The binder covers a patch of a probable phosphoglycerate mutase made up of a short strand, neighbouring helices and a long loop near the end of the chain. The binder itself is an 88-residue miniprotein with two helices and three strands. All structures and binding effects here are inferred by computation, not observed.

Target sequence: MMKADLFFDGAAKGNPGPAGYGFVLKTEKRDIEGYGYLGQTTNNVAEYYGLIKGLERALQEGITELSIYADSQLVVRQIKGEYKVKAPHLKPLFNKACELLKKFERVNIFFVGREKNKDADRLANLAIKEGISGSGGRWLQMEPEESPGPEEQGAG

Starting binder: QPAASADDPEVLAAMQRVARRIARHLRRDRERRARRVARRFYRRYGLAMLIFLPKDAREMPIMFTFYRRLPDGSKEIEYVAEVPPDAQ

Predicted structure:
């Protein structure tokens, strides 16, 4: 049985705003860090990506028993089944996280204070910094212009 | 009078499909085609998109934020999709 501890966090600079995730997977042999830029989204979406990406990495490493730590009461309570996921944009992420969690032999998730999650927070913010500082990416807004005025066709 | 929502499996699948289609066009430097696909999707579902296109989209995911523009100018997020790089 291979054991690990997973710490994850997400960050966003606005709602929506530039967002990123970070995680630290602590195994018996080494600590594994991950982070990624998410474009414009919310903190809760970023938190779920941190969880999902951390879980995926743990599975890649052959971890079978995982303890998960986060400073998001919302995500922790939702994963524990104590709070319903109401937001439509979170439901697919919640479902993906639950799908991944079922692949472990044993898993637990715990709330921790922010001071015990500093490395994951740092990685989430590093992801945003790298995304904003021009790793060469660009934003495309695909929002059509307003419809023609009502006098173009007024009979209903 | 249904608003398009990620709670609706048909709408969720449509957002996932259109994100993959648009990502494919963007990776081929076909932004005009990507915008045409997005406009058609908007007409059907009322959802706009904000897309992050990384410099090296062959190695990094393209991120899609589906949203409605509210009267106050803010965005109401409906779904966020990740389209990873093509395998191979």

Each variant is made from the best design so far, called the parent, and compared with it. Residues belong to the binder unless marked as the target's.

Problem: Choose one label for Leu26Tyr, Pro61Ser and Glu76Gln together: beneficial, detrimental, or neutral. Leu26, in the first helix, touches target Leu140; the other two make no lasting contact.

Solution: Beneficial, as predicted binding improves, and this variant becomes the parent. Tyr26 reaches both target Leu140 and Met142, while Arg35 loses a hydrogen bond to the target backbone. The larger ring may cover this hydrophobic pair better, though its effect is not isolated.

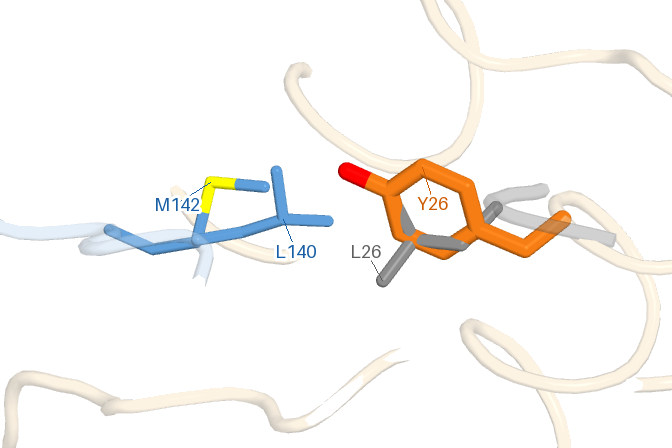
Leu26Tyr, with the old side chain gray, the new one orange, and target Leu140 and Met142 blue. The close-ups each come from a single predicted structure, whose polar contacts are dashed; a bond that most other predictions lack is treated as absent in the text.

Problem: What does Leu53Ile do to binding? Leu53, in a loop, lies against target Arg138 and Leu140 and shares a backbone hydrogen bond with the former.

Solution: It leaves predicted binding about unchanged, and the parent stays. Isoleucine keeps these contacts, as might be expected of a similarly sized hydrophobic residue.

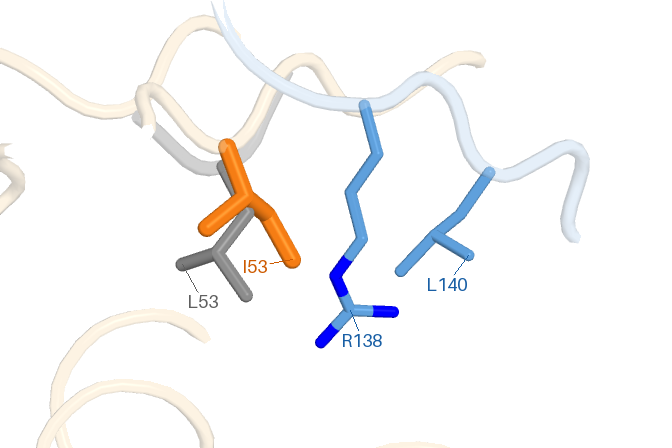
Leu53Ile beside target Arg138 and Leu140.

Problem: Does the Ile77Gln variant enhance binding? Ile77, in the third strand, rests on target Pro16.

Solution: No, modelled binding is essentially unaltered, and the mutation is dropped. Gln77 leaves target Pro16 and hydrogen-bonds to target Thr41, so a polar gain may offset lost packing.

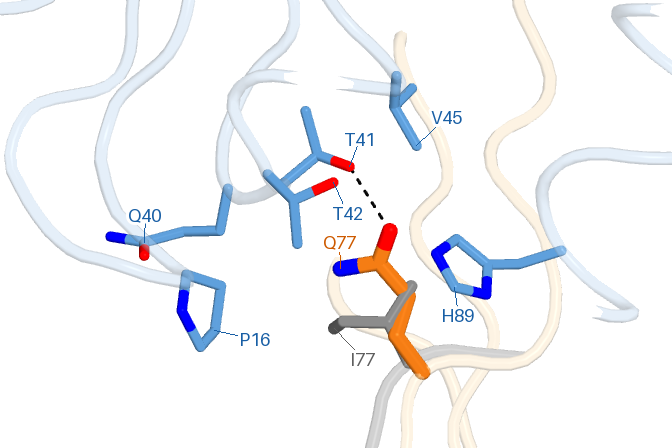
Ile77Gln among target Pro16, Thr41, Thr42 and His89.

Problem: Is the interaction likely to be reinforced by Ile77Val, which shortens that same side chain on target Pro16?

Solution: Yes, it is predicted to be reinforced, and Val77 is carried forward. It touches target Thr42 and His89 as well as Pro16. Valine suits strands, and its smaller size probably lets this one settle closer.

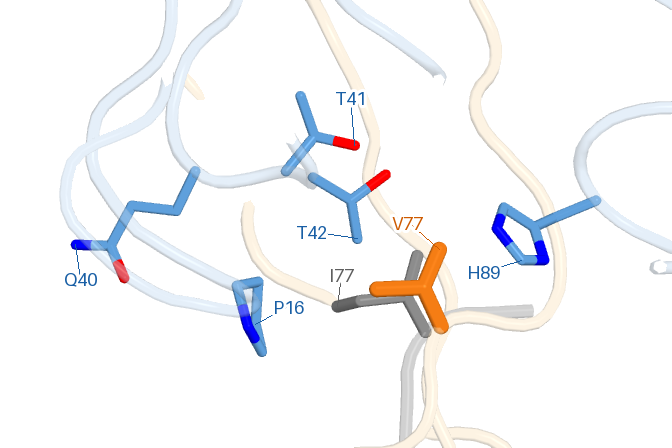
Ile77Val among target Pro16, Thr42 and His89.

Problem: How is binding affected by Phe52Ser? Phe52, in the first strand, contacts target Tyr37, Gly136, Gly137 and Trp139.

Solution: Hardly at all, by prediction, so the parent stays. Ser52 still touches target Trp139 and hydrogen-bonds to target Gln141. The binder shifts, gaining second-helix contacts with target Pro144 and Glu145 but losing the salt bridge from Glu31 to target Arg138. Gains and losses appear to cancel.

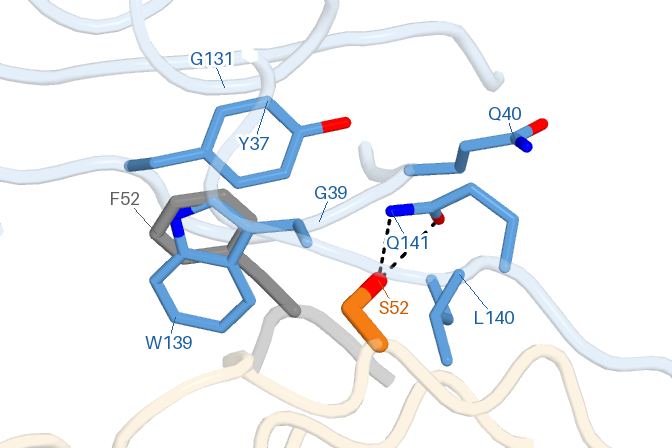
Phe52Ser near target Tyr37, Trp139 and Gln141.

Problem: Are Ala6Ile, Arg43Phe and Ile51Phe together beneficial, detrimental, or neutral? Loop residue Ala6 touches target Pro88, and helical Arg43 has no steady partner. Ile51, in the first strand, contacts target Leu140 and Met142, pairing backbones with the former.

Solution: Strongly detrimental in the prediction, and the variant is discarded. No reliable bound arrangement emerges, so contacts cannot explain the result. Crowding by Phe51 is one possibility.

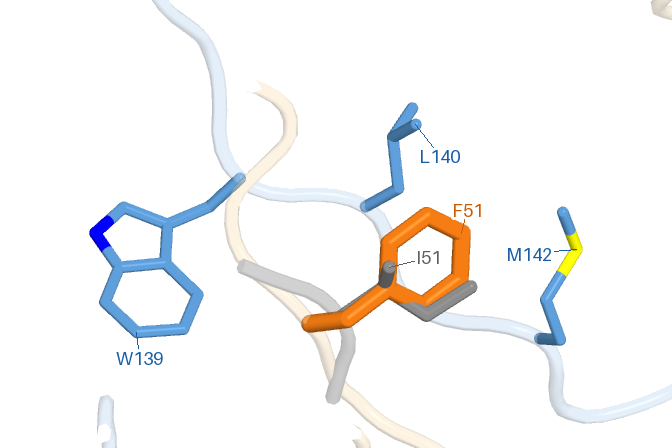
Ile51Phe near target Trp139, Leu140 and Met142.

Problem: What do Ala48Arg and Pro54Gln do to binding? Ala48, in the first strand, touches target Glu143; loop residue Pro54 grazes target Gly136 and Gly137.

Solution: They impair predicted binding and are dropped. Arg48 lies on target Pro144 without forming a salt bridge to target Glu143, and Arg69 stops packing against that glutamate. Gln54 remains peripheral. Extra bulk or a looser loop could be responsible.

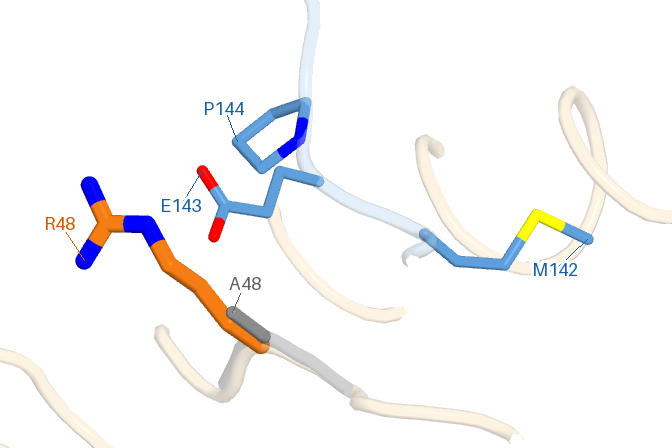
Ala48Arg beside target Met142, Glu143 and Pro144.

Problem: Does combining Phe52Ser, Leu53Ile, Met60Ala and Ser74Arg enhance binding? Phe52 and Leu53 lie along the target's long loop, around its Trp139; Met60, in a loop, and Ser74, in the third strand, lack stable contacts.

Solution: Yes, it enhances computed binding, and all four enter the parent. The binder shifts: Ser52 hydrogen-bonds to target Gln141, Ile53 pairs backbones with target Leu140, and Ile51 with target Met142. The pairing has slid by two residues. Two individually neutral mutations may be cooperating, although the other two could contribute.

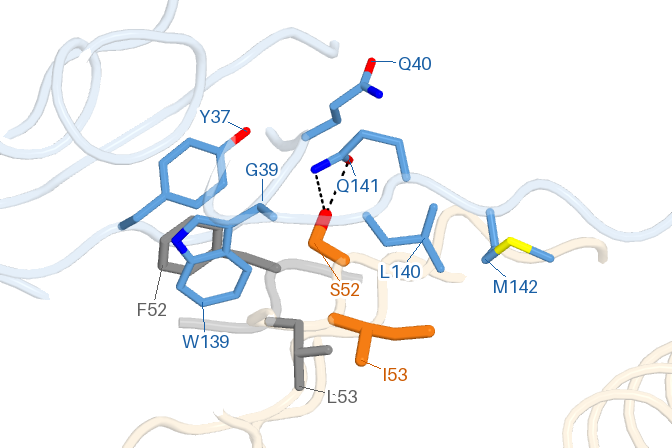
Phe52Ser and Leu53Ile along target Trp139, Leu140, Gln141 and Met142.

Problem: Are Ser5Asp and Ala81Asp likely to reinforce the interaction? Ser5, in the opening loop, brushes target Pro88; Ala81, in the third strand, brushes target Tyr49.

Solution: Yes, reinforcement is predicted, and both are kept. Neither aspartate makes a firm contact, but Glu78 gains a backbone hydrogen bond with target His89, while Ala6 leaves target Pro88. Any benefit seems indirect.

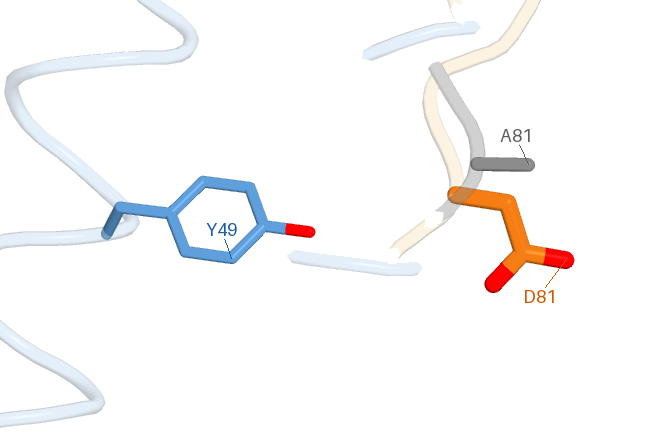
Ala81Asp beside target Tyr49.

Problem: How is binding affected by Asp7Met, Arg35Phe, Ile51Val and Glu78Leu? Loop residue Asp7 forms a salt bridge with target Lys91, helical Arg35 and strand residue Ile51 touch target Met142, and Glu78 pairs backbones with target His89.

Solution: Very negatively, in the model, so the parent stays. Phe35 touches target Leu140 and Met142, but Val51 trades its packing for a backbone bond to target Leu140. The salt bridge and the bond to target His89 disappear. These losses plausibly outweigh the gains, though no single mutation can be blamed.

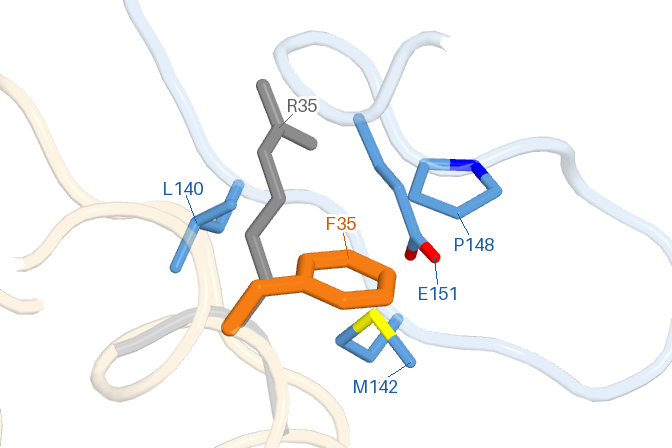
Arg35Phe near target Leu140 and Met142, with the old binder laid onto the new pose.

Problem: Is Tyr79Ala beneficial, detrimental, or neutral? Tyr79, in the third strand, lies against target Pro92.

Solution: Detrimental to predicted binding, so tyrosine stays. Ala79 only skims target His89. Aromatic rings stack well on proline, and a methyl group probably cannot span the gap.

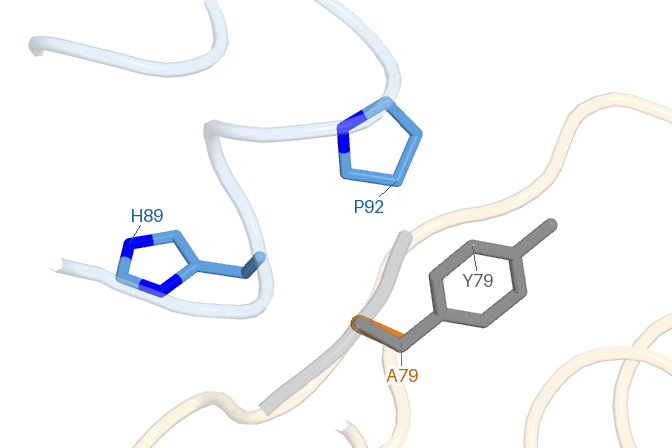
Tyr79Ala near target His89 and Pro92.

Problem: What does Val77Pro do to binding? Val77 nestles among target Pro16, Thr42 and His89, with a backbone hydrogen bond to the histidine.

Solution: It greatly impairs modelled binding and is dropped. Pro77 keeps that bond and loses only target Pro16, which glutamine also gave up without penalty. The contacts thus explain little; proline's constrained backbone may distort the strand.

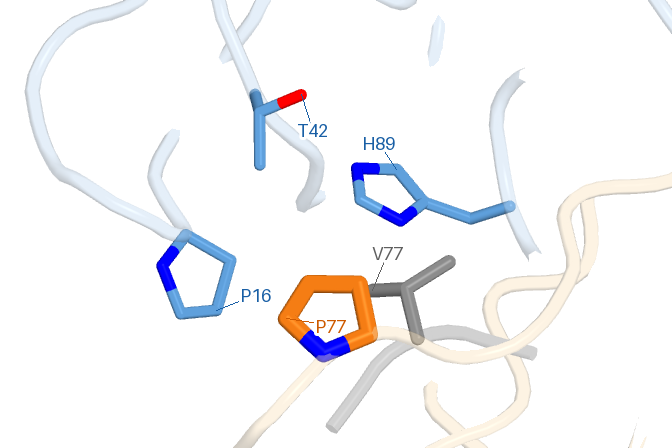
Val77Pro among target Pro16, Thr42 and His89.

Problem: Does the variant with Met49Trp and Ser52Tyr enhance binding? Met49, in the first strand, grazes target Met142 through Pro144; Ser52 touches target Trp139 and hydrogen-bonds to target Gln141.

Solution: No, it sharply reduces predicted binding, and the parent stays. Trp49 packs and pairs backbones with target Met142, while Tyr52 spreads from target Tyr37 to Trp139 but loses serine's hydrogen bond. Added contacts evidently need not help. Phenylalanine was tolerated at 52 earlier, so the problem may be Trp49, or bulk in the shifted arrangement.

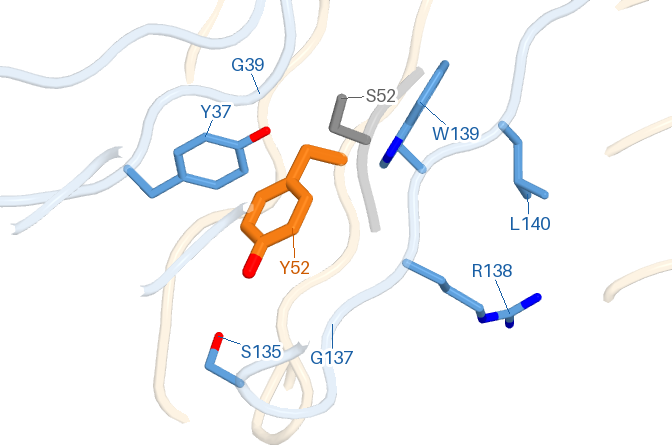
Ser52Tyr near target Tyr37, Arg138 and Trp139.

Problem: Is the interaction likely to be reinforced by Glu31Val and Ile53Lys? Glu31, in the second helix, now has no steady partner; Ile53 rests on target Leu140.

Solution: No, it is expected to be undermined, and neither is kept. Lys53 leaves target Leu140 and hardly reaches target Arg138, while Arg35 loses target Met142. Swapping hydrophobic packing for a positive charge near arginine is a plausible cause, though Val31 may contribute.

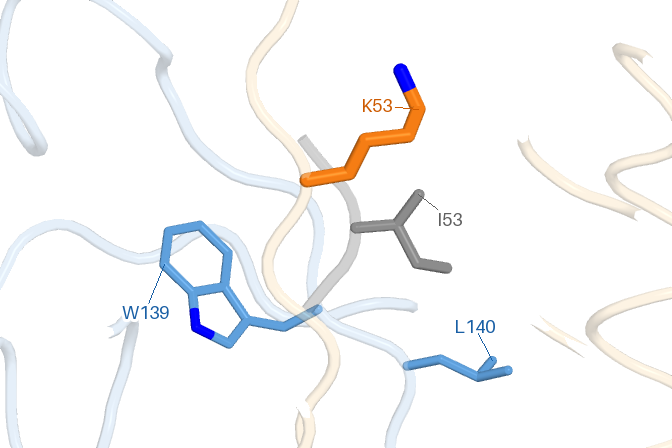
Ile53Lys beside target Trp139 and Leu140.

Problem: How is binding affected by Arg35Glu and Lys75Met? Arg35 touches target Met142; Lys75, in the third strand, touches target Pro16 and forms a salt bridge with target Glu143.

Solution: Very negatively, by prediction, and both are dropped. Each new residue keeps the packing, but the salt bridge is gone. Both mutations also make the binder more negative, which probably suits the target's glutamate-rich loop poorly.

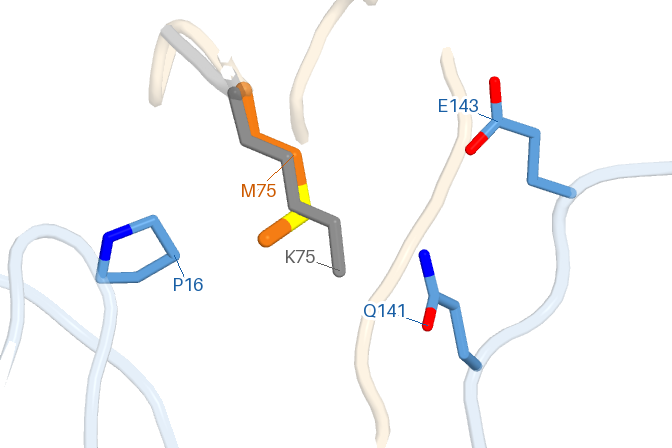
Lys75Met near target Pro16, Gln141 and Glu143.

Problem: Choose a label for Tyr26Met, Met49Leu and Ile51Tyr: beneficial, detrimental, or neutral. Tyr26 covers target Leu140 and Met142; Ile51 presses on the latter, and Met49 grazes it.

Solution: Strongly detrimental to computed binding, so the parent stays. Met26 only brushes target Arg138, Leu49 remains marginal, and Tyr51 moves to target Leu140. None now sits firmly on target Met142, which may explain the decline.

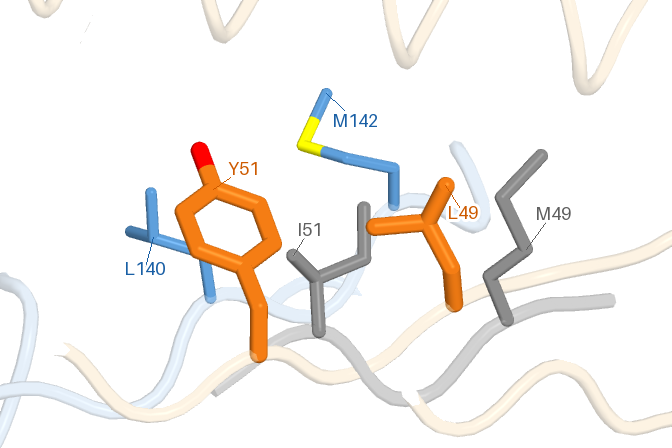
Ile51Tyr and Met49Leu beside target Leu140 and Met142.

The best design carries Ser5Asp, Leu26Tyr, Phe52Ser, Leu53Ile, Met60Ala, Pro61Ser, Ser74Arg, Glu76Gln, Ile77Val and Ala81Asp. It is predicted to bind far better than the starting binder, with a confidently modelled interface.

Final binder: QPAADADDPEVLAAMQRVARRIARHYRRDRERRARRVARRFYRRYGLAMLISIPKDAREASIMFTFYRRLPDGRKQVEYVDEVPPDAQ

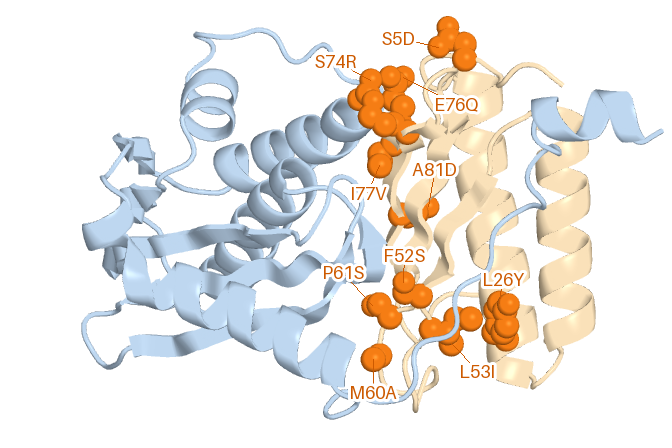
The final complex, with the target pale blue, the binder pale orange, and side chains that differ from the start as orange spheres.

The predictions favor hydrophobic cover for target Leu140 and Met142, supplied by Tyr26, Ile51 and Ile53 with help from Arg35. Alongside Ile53, they favor a small polar Ser52 that reaches target Gln141. On the third strand, they prefer compact Val77 among target Pro16, Thr42 and His89, and aromatic Tyr79 on target Pro92. The favored design also has salt bridges from Asp7, Lys75 and Glu82 to target Lys91, Glu143 and Lys53, respectively, although none is tested alone.

Single mutations argue against proline at 77 and alanine at 79. Less certainly, combined mutations argue against aromatic rings at 51, bulkier residues at 48 and 49, lysine at 53, and removing positive charge near the target's acidic loop.